# Shaping a nanobody against a Streptomyces recombinase

The target is a recombinase family protein from the Streptomyces violaceusniger group.

Target sequence: MTDDAPAFVFIYDREFADDAESSESRISACREYARLMGWEVAGQWVEPQGSGNRLNWRGMAAAMAHQGNGRKAICLVSGWDRISIDPQEWVALRRLVHRAGGMCWSVDTASSVS

Starting nanobody, numbered sequentially along the chain: QVQLVETGGGLVQPGGSLRLSCTASGFTVGLATNTWYRQAPGKQRELVAVIFPNTDKANYTDSVRGRFTISRDNTKNMVYLQMNSLKPEDTAVYYCNVPGNGSWGQGTQVTVSS

Predicted structure:
């Protein structure tokens, strides 16, 4: 495990029909935040509007688990609402990231998962 | 408990300068990543400057690079933001923060009025 390596960031976004900002804008905000923090971006996963099966969330978690080089893995979202506003769903989704060795981080609050 | 208190804001003409101060308690500023954020009316809070632990290295958004300087004084346990060549678009409430914490102070208002 190397604590000197920059965090390895997995950007996640989820689209809603009535979003005030585009997915592109939210992802750009995440990339700028990662750049300022000195974090390396591994990729981005976007859940399309109307998707209920979270294929991209699961794909992201699998990519995190496959990253077995001891680097700190971060699921980065523009806001916590991109993951879920349902507390039970949020806990279940967070557990997948935790099992993959990662944690979640929100740009808008500069906070990590509780 | 980590606490951060921002001071030094005010009303200034375009082209003017201000120095913001962040008084920290509950941690040693030199051992943490310290940041400045700003929030303009009707906009989301944005990260504008980062200073890294154990070095003098800093990162800035493009809109402030060359005009703003983040620094710290370990003797006084304080973080600073020197703002030069101020523009009306710099008008915002400014906050210092330790990323991942999720707690925010009241901030300090900077108003650049033509």
């Amino acid at each position: 495990m190397t604590d000197d390596a920059p965090a390895f960031v997995f950007i996640y976004d989820r689209e809603f029909a009535d979003d005030a900002e585009s997915s592109e804008s939210r992802i750009s905000a995440c990339r700028e935040y990662a750049r300022l923090m000195g974090w390396e971006v591994a990729g981005q996963w976007v859940e399309p509007q109307g998707s209920g099966n979270r294929l991209n969330w699961r794909g992201m978690a699998a990519a995190m688990a496959h990253q077995g080089n001891g680097r700190k893995a971060i699921c980065l979202v523009s806001g916590w609402d991109r993951i879920s506003i349902d507390p039970q769903e949020w806990v279940a989704l967070r557990r997948l990231v935790h099992r993959a060795g990662g944690m979640c981080w929100s740009v808008d609050t500069a906070s990590s998962v509780s | 408990q980590v606490q951060l208190v921002e001071t030094g804001g005010g009303l200034v003409q375009p082209g003017g300068s201000l120095r913001l101060s962040c008084t920290a308690s509950g941690f040693t500023v030199g051992l943490a990543t310290n940041t400045w954020y700003r929030q303009a009316p009707g906009k989301q809070r944005e990260l504008v400057a980062v200073i890294f632990p154990n070095t003098d290295k800093a990162n800035y958004t493009d809109s402030v690079r060359g005009r703003f300087t983040i620094s710290r004084d370990n003797t006084k346990n304080m973080v600073y933001l020197q703002m030069n060549s101020l523009k009306p678009e710099d008008t915002a409430v400014y906050y210092c923060n330790v990323p991942g914490n999720g707690s925010w102070g009241q901030g300090t208002q900077v108003t650049v009025s033509s």

Every structure and every change in binding described here comes from computation, not measurement.

## The CDR1 and CDR3 loops

What does A32R do in the binder's CDR1? Predicted binding is improved. Ala32 has no lasting contact, whereas the long, positive arginine reaches the target's Asp4 and forms a salt bridge, a likely source of the gain. The binder's Thr33 adds a backbone hydrogen bond to the same aspartate, while its Gly100 loses one to target Ala110. This mutant becomes the incumbent, the design on which further substitutions are made.

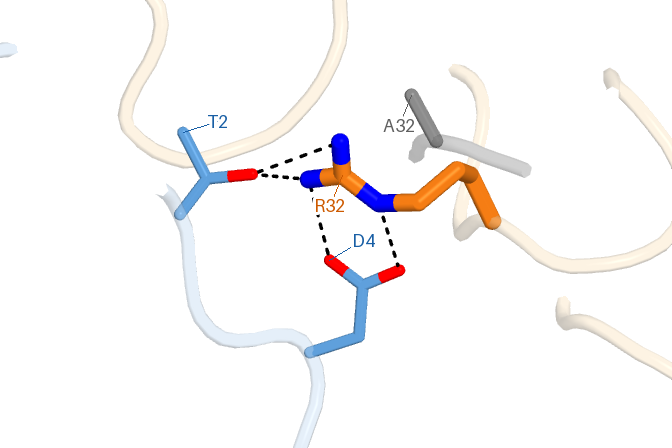
A32R beside target Thr2 and Asp4, with the old side chain in gray, the new one in orange and target residues in blue. The close-ups each come from a single predicted structure, whose polar contacts are dashed; the text goes by what most predictions agree on, which may be fewer bonds.

How does N101Y fare in CDR3? It ranks worse and is dropped. Asn101 has no steady partner, and the tyrosine only grazes target Ala110 and Ser111. The binder's Gly100 regains its bond to Ala110, but CDR1 loses both new bonds to target Asp4, apparently a poor trade.

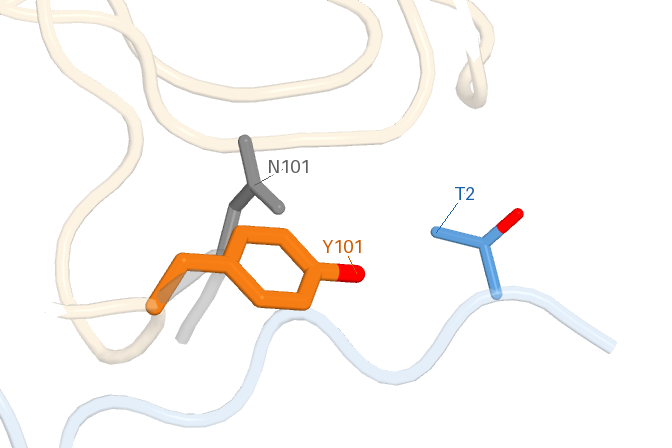
N101Y, shown with target Thr2.

What happens when L31D and T33R in CDR1 join G100Y in CDR3? The combination is computed to be favorable and becomes the incumbent. Asp31 rests against target Thr2, where leucine only brushed Asp4. Arg33 keeps threonine's backbone bond to target Asp4, adds salt bridges to Asp3 and Asp4, and reaches Met37. Tyr100, replacing a glycine with little contact, hydrogen-bonds to the target's Asp4 backbone and lies against Trp39, Ile74 and Met103. Charge pairing and a larger buried surface may both help, but no single substitution can take the credit.

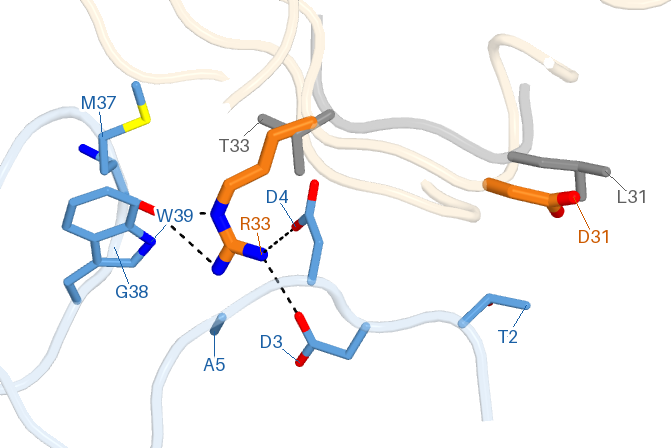
T33R and L31D with target Thr2 through Ala5 and Met37 through Trp39.

How does the pairing of F52S in CDR2 with Y100N turn out? Predicted binding is reduced, so the incumbent stays. Serine gives up the phenylalanine's contacts with target Met37 and Gly38. The pose shifts, and Asn100 engages target Trp105 and Ala110 through Ser112 instead of Asp4 and Trp39. The binder's Arg32 switches its salt bridge from Asp4 to Asp3. The new polar bonds seem not to repay the loss of two aromatic rings.

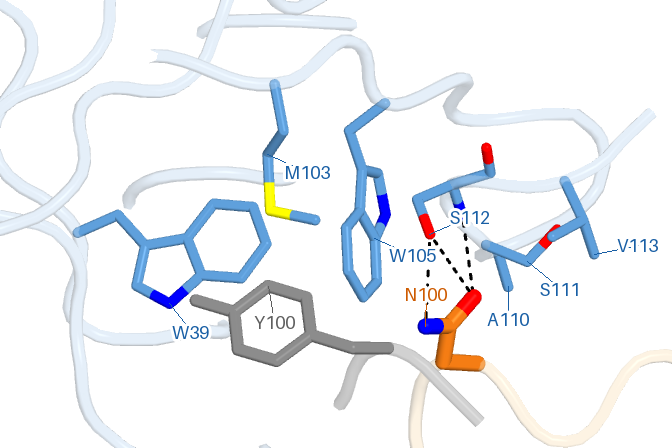
Y100N with target Trp39, Met103, Trp105 and Ala110 through Val113.

Do D31E and N101L make a difference? Predicted binding is essentially unchanged, and neither is kept. Glu31 loses the aspartate's contact with target Thr2, Leu101 loses a faint touch on target Trp105, and the binder's Tyr100 slips off Trp39. Neither new side chain finds a stable partner, which suggests that both positions are peripheral.

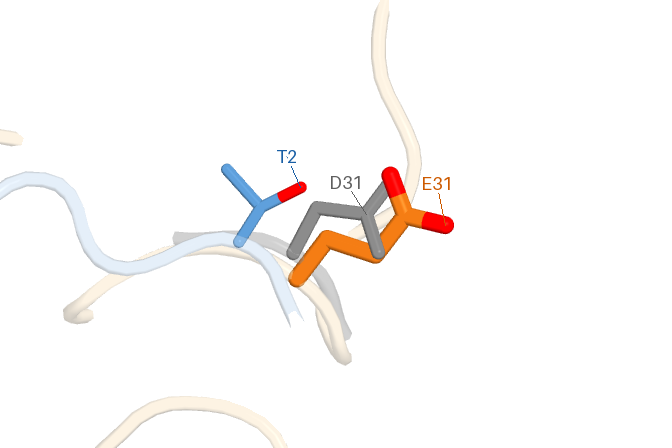
D31E near target Thr2.

## CDR2, position 99 and the target's helix

What comes of F52V and N59R in CDR2, together with P99Q in CDR3? The mutant ranks far worse and is discarded. It cannot be placed reliably on the target, so its contacts are unknown. In the incumbent, Phe52 covers target Met37 and Gly38, and Asn59 hydrogen-bonds to the backbone of target Arg35 and Leu36. An arginine there might break those bonds and repel Arg35, though any of the substitutions could be responsible.

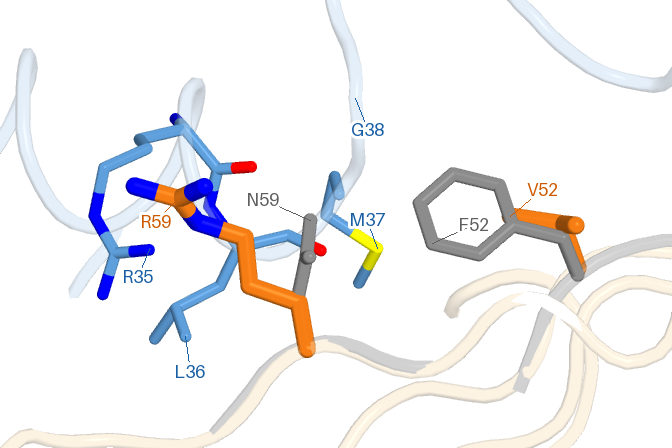
N59R and F52V laid onto the incumbent's pose, with target Arg35 through Gly38.

What is the effect of V50I alone in CDR2? It is strongly disfavored by the calculation, and valine stays. Val50 sits against both Leu36 and Met37 on the target's helix. Isoleucine retains only Met37, and the binder's framework Thr61 also loses Leu36. One extra methylene group may be too much for a closely fitted site, easing the helix away from the nanobody.

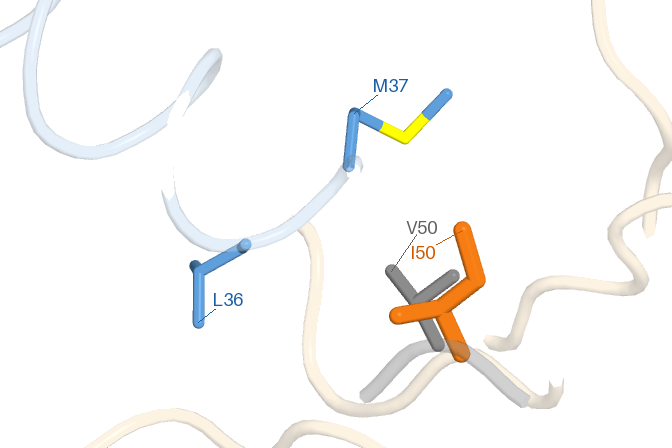
V50I against target Leu36 and Met37.

Where do F52L and P99V leave the design? It is a better predicted binder and the new incumbent. Pro99 only skims the target, while valine settles against its Met37 and Trp39, and the binder's Arg33 now meets Trp39 too. Leu52 touches target Met37 and Gly38 more lightly than phenylalanine did. The contacts point toward improved hydrophobic packing at position 99, but the two substitutions are not tested separately.

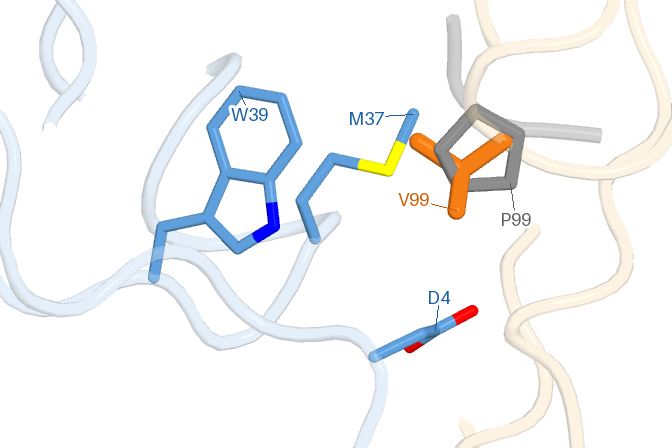
P99V with target Asp4, Met37 and Trp39.

What about R32K, V50A and V99I, one in each CDR? Together they are computed to be unfavorable, and the incumbent stands. Lys32 keeps the positive charge but not the salt bridge to target Asp4. Ala50 hardly reaches the helix that valine pressed against. Ile99 gains target Asp4 and Trp105 but leaves Met37, and the binder's Tyr100 loses its hydrogen bond to Asp4. Similar chemistry seems insufficient when side-chain shape changes.

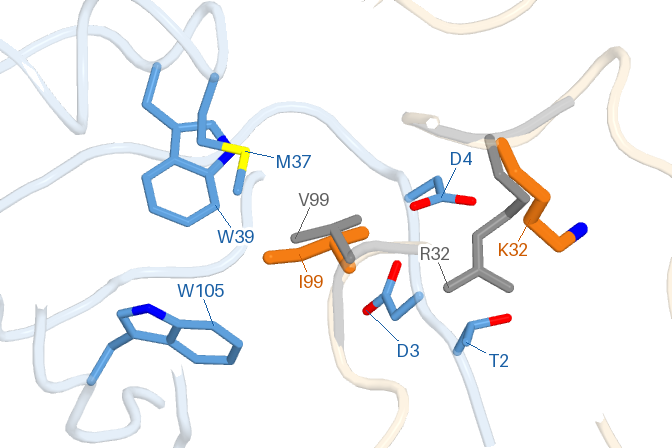
V99I and R32K with target Thr2 through Asp4, Met37, Trp39 and Trp105.

## Between the target's N-terminus and its helix

How does CDR1 respond to R33Y with T35N? Predicted binding is sharply reduced, and both are rejected. Arg33 forms salt bridges with target Asp3 and Asp4 while hydrogen-bonding to the backbone of Met37 and Gly38 at the helix end. Tyrosine finds hydrogen bonds to target Asp3 and Trp39, but a neutral ring cannot replace the charge pairing. Asn35 also has less contact with target Met37 than threonine had, which may add to the cost.

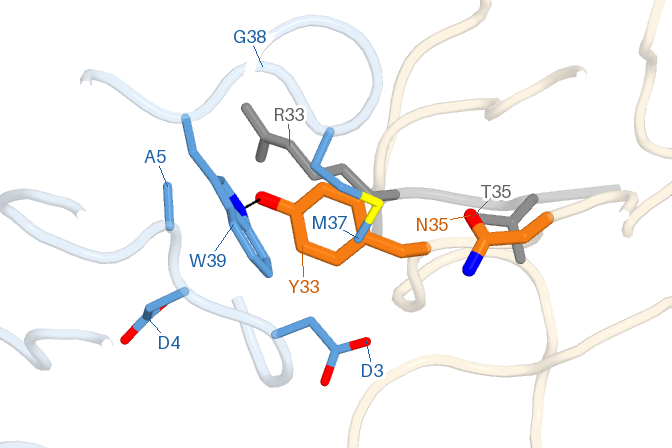
R33Y and T35N with target Asp3 through Ala5 and Met37 through Trp39.

What follows from P53F and N54I in CDR2? This is a much poorer predicted binder, so the incumbent remains. Phe53 makes fuller contact than proline, lying against target Thr2 and Asp3. Ile54, however, loses the asparagine's contact with target Met1 and its hydrogen bond to the Thr2 backbone, and the binder's Arg32 loses its salt bridge. Greasy side chains here may suit this polar stretch poorly.

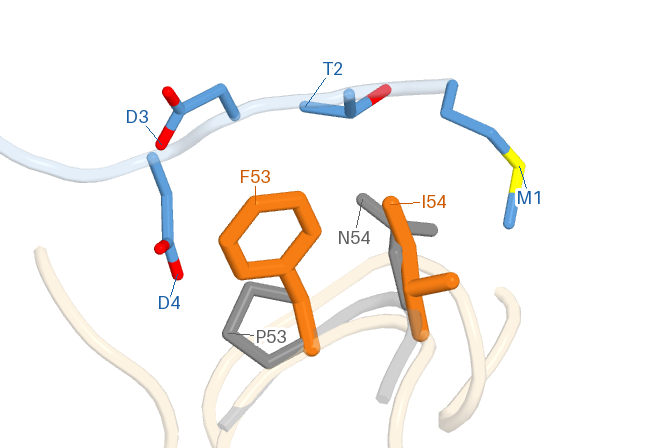
P53F and N54I beside target Met1 through Asp4.

How does V50I behave alongside L52M? The pair ranks far worse and is set aside. Met52 touches the target as lightly as leucine does, and Ile50 again holds target Met37 without Leu36. The binder's Arg33 and Thr35 both lose their packing against Met37, while its Asp62 comes near the like-charged target Glu32. This reinforces the idea that isoleucine fits badly at position 50.

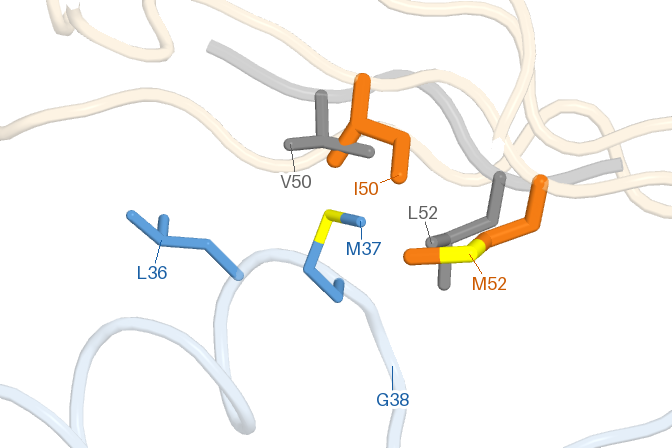
V50I and L52M with target Leu36, Met37 and Gly38.

What does R32L do on its own? Predicted binding is reduced, and arginine is retained. Leucine still lies against target Asp4 but cannot form a salt bridge, and the neighboring binder Arg33 loses contact with target Trp39. Since the packing at position 32 survives, the arginine's charged tip probably supplies part of its value.

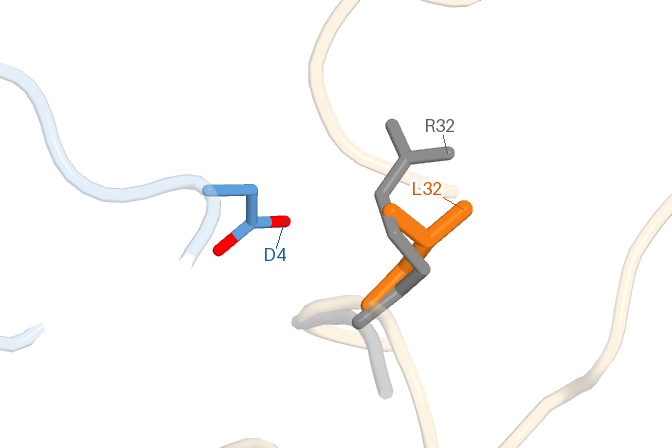
R32L next to target Asp4.

And R33T with Y100G, which restores two starting residues? The calculation strongly disfavors it, leaving the incumbent in place. Thr33 only brushes target Thr2 and Asp4, with none of the arginine's salt bridges. Gly100 keeps a faint touch on target Trp105 and loses Asp4 and Trp39. Arg33 and Tyr100 thus matter greatly as a pair in the model, plausibly because each links the target's N-terminus to its folded body.

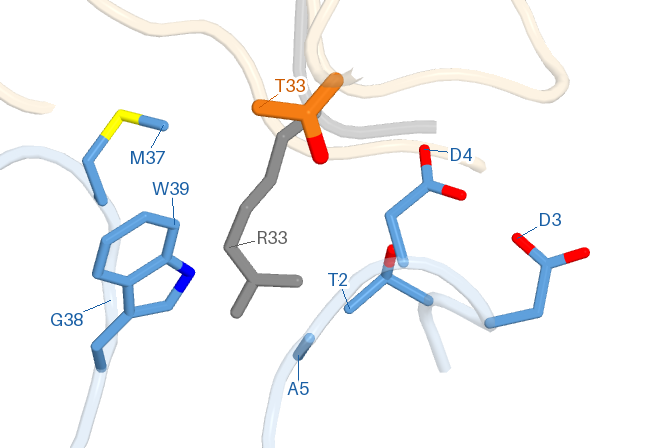
R33T with target Thr2 through Ala5 and Met37 through Trp39.

## The target surface from Leu36 to Trp39

What results from combining R32I, N59Y and Y100Q? The mutant ranks far worse and is not carried forward. No trustworthy pose emerges, so new contacts cannot explain the result. The substitutions do remove three well-connected binder side chains: Arg32 paired with target Asp4, Asn59 bonded to the helix backbone, and Tyr100 against target Trp39 and Trp105.

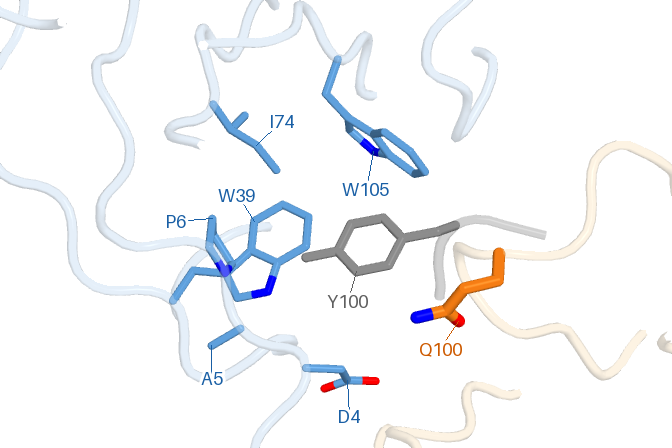
Y100Q laid onto the incumbent's pose, with target Asp4 through Pro6, Trp39, Ile74 and Trp105.

How do T35P in CDR1 and V50S in CDR2 compare with the incumbent? They are computed to be highly unfavorable, and neither is adopted. Pro35 still meets target Met37, but the small, polar Ser50 scarcely contacts Leu36 or Met37. The binder's Arg32 and Arg33 lose salt bridges to target Asp4 and Asp3, respectively. Serine probably covers the hydrophobic patch poorly, and proline may distort the backbone supporting CDR1.

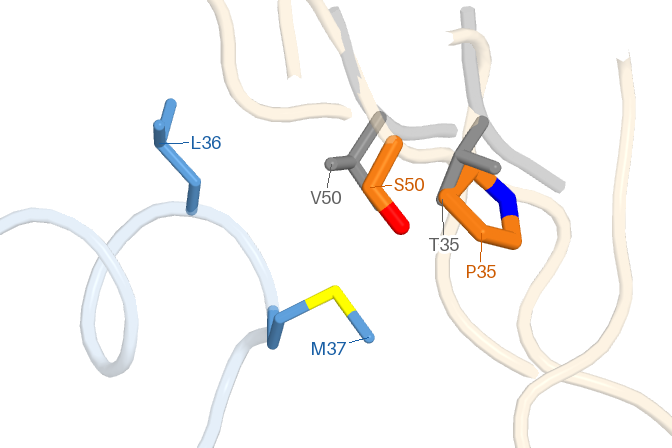
V50S and T35P with target Leu36 and Met37.

What does Y100I change by itself? It gives a poorer predicted binder, so tyrosine stays. Isoleucine makes no lasting contact, forfeiting the hydrogen bond to the target's Asp4 backbone and the packing against Trp39 and Trp105. The binder's Arg32 also loses its salt bridge, and its Val99 moves off Met37. Hydrophobicity alone appears no substitute for a long ring tipped with a hydroxyl.

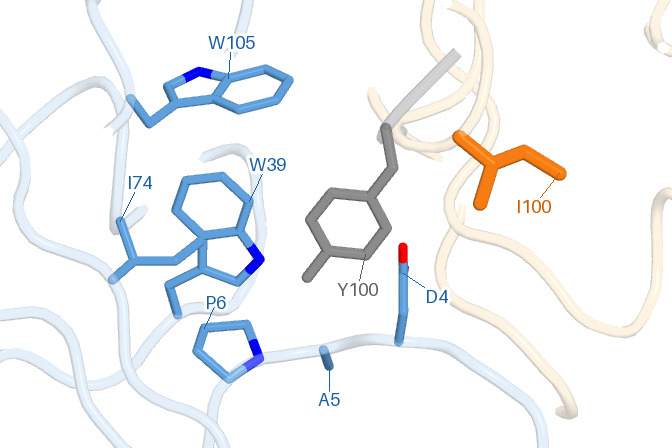
Y100I with target Asp4 through Pro6, Trp39, Ile74 and Trp105.

## The whole interface

The best design overall is the incumbent carrying L31D, A32R, T33R, F52L, P99V and G100Y. It ranks far better than the starting nanobody, and its interface is predicted with confidence.

Final sequence: QVQLVETGGGLVQPGGSLRLSCTASGFTVGDRRNTWYRQAPGKQRELVAVILPNTDKANYTDSVRGRFTISRDNTKNMVYLQMNSLKPEDTAVYYCNVVYNGSWGQGTQVTVSS

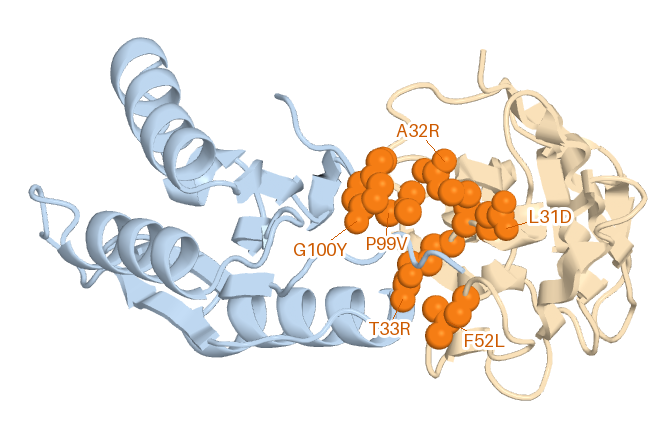
The final complex, with the target in pale blue, the binder in pale orange and side chains that differ from the start as orange spheres.

The predictions favor a binder that holds the target's acidic N-terminus and the adjacent hydrophobic surface together. For the acidic part, that means arginine at binder positions 32 and 33, the first pairing with Asp4 and the second with both Asp3 and Asp4. For the hydrophobic part, they favor valine at 50 against target Leu36 and Met37, and valine at 99 against Met37 and Trp39. Tyrosine at 100 spans both regions, offering its ring to the target's tryptophans and a hydrogen bond to the Asp4 backbone.

The binder's Thr35, Asn54 and Asn59 also look worth keeping, though each is changed only in combination. Its framework Tyr37 and Leu47 contact the target's helix but go untested, while positions 31 and 101 seem to offer little. The calculations argue most clearly against isoleucine at 50, and mutants with smaller residues there also rank worse. They likewise disfavor replacing either CDR1 arginine or giving up Tyr100, even when the mutant picks up new contacts elsewhere.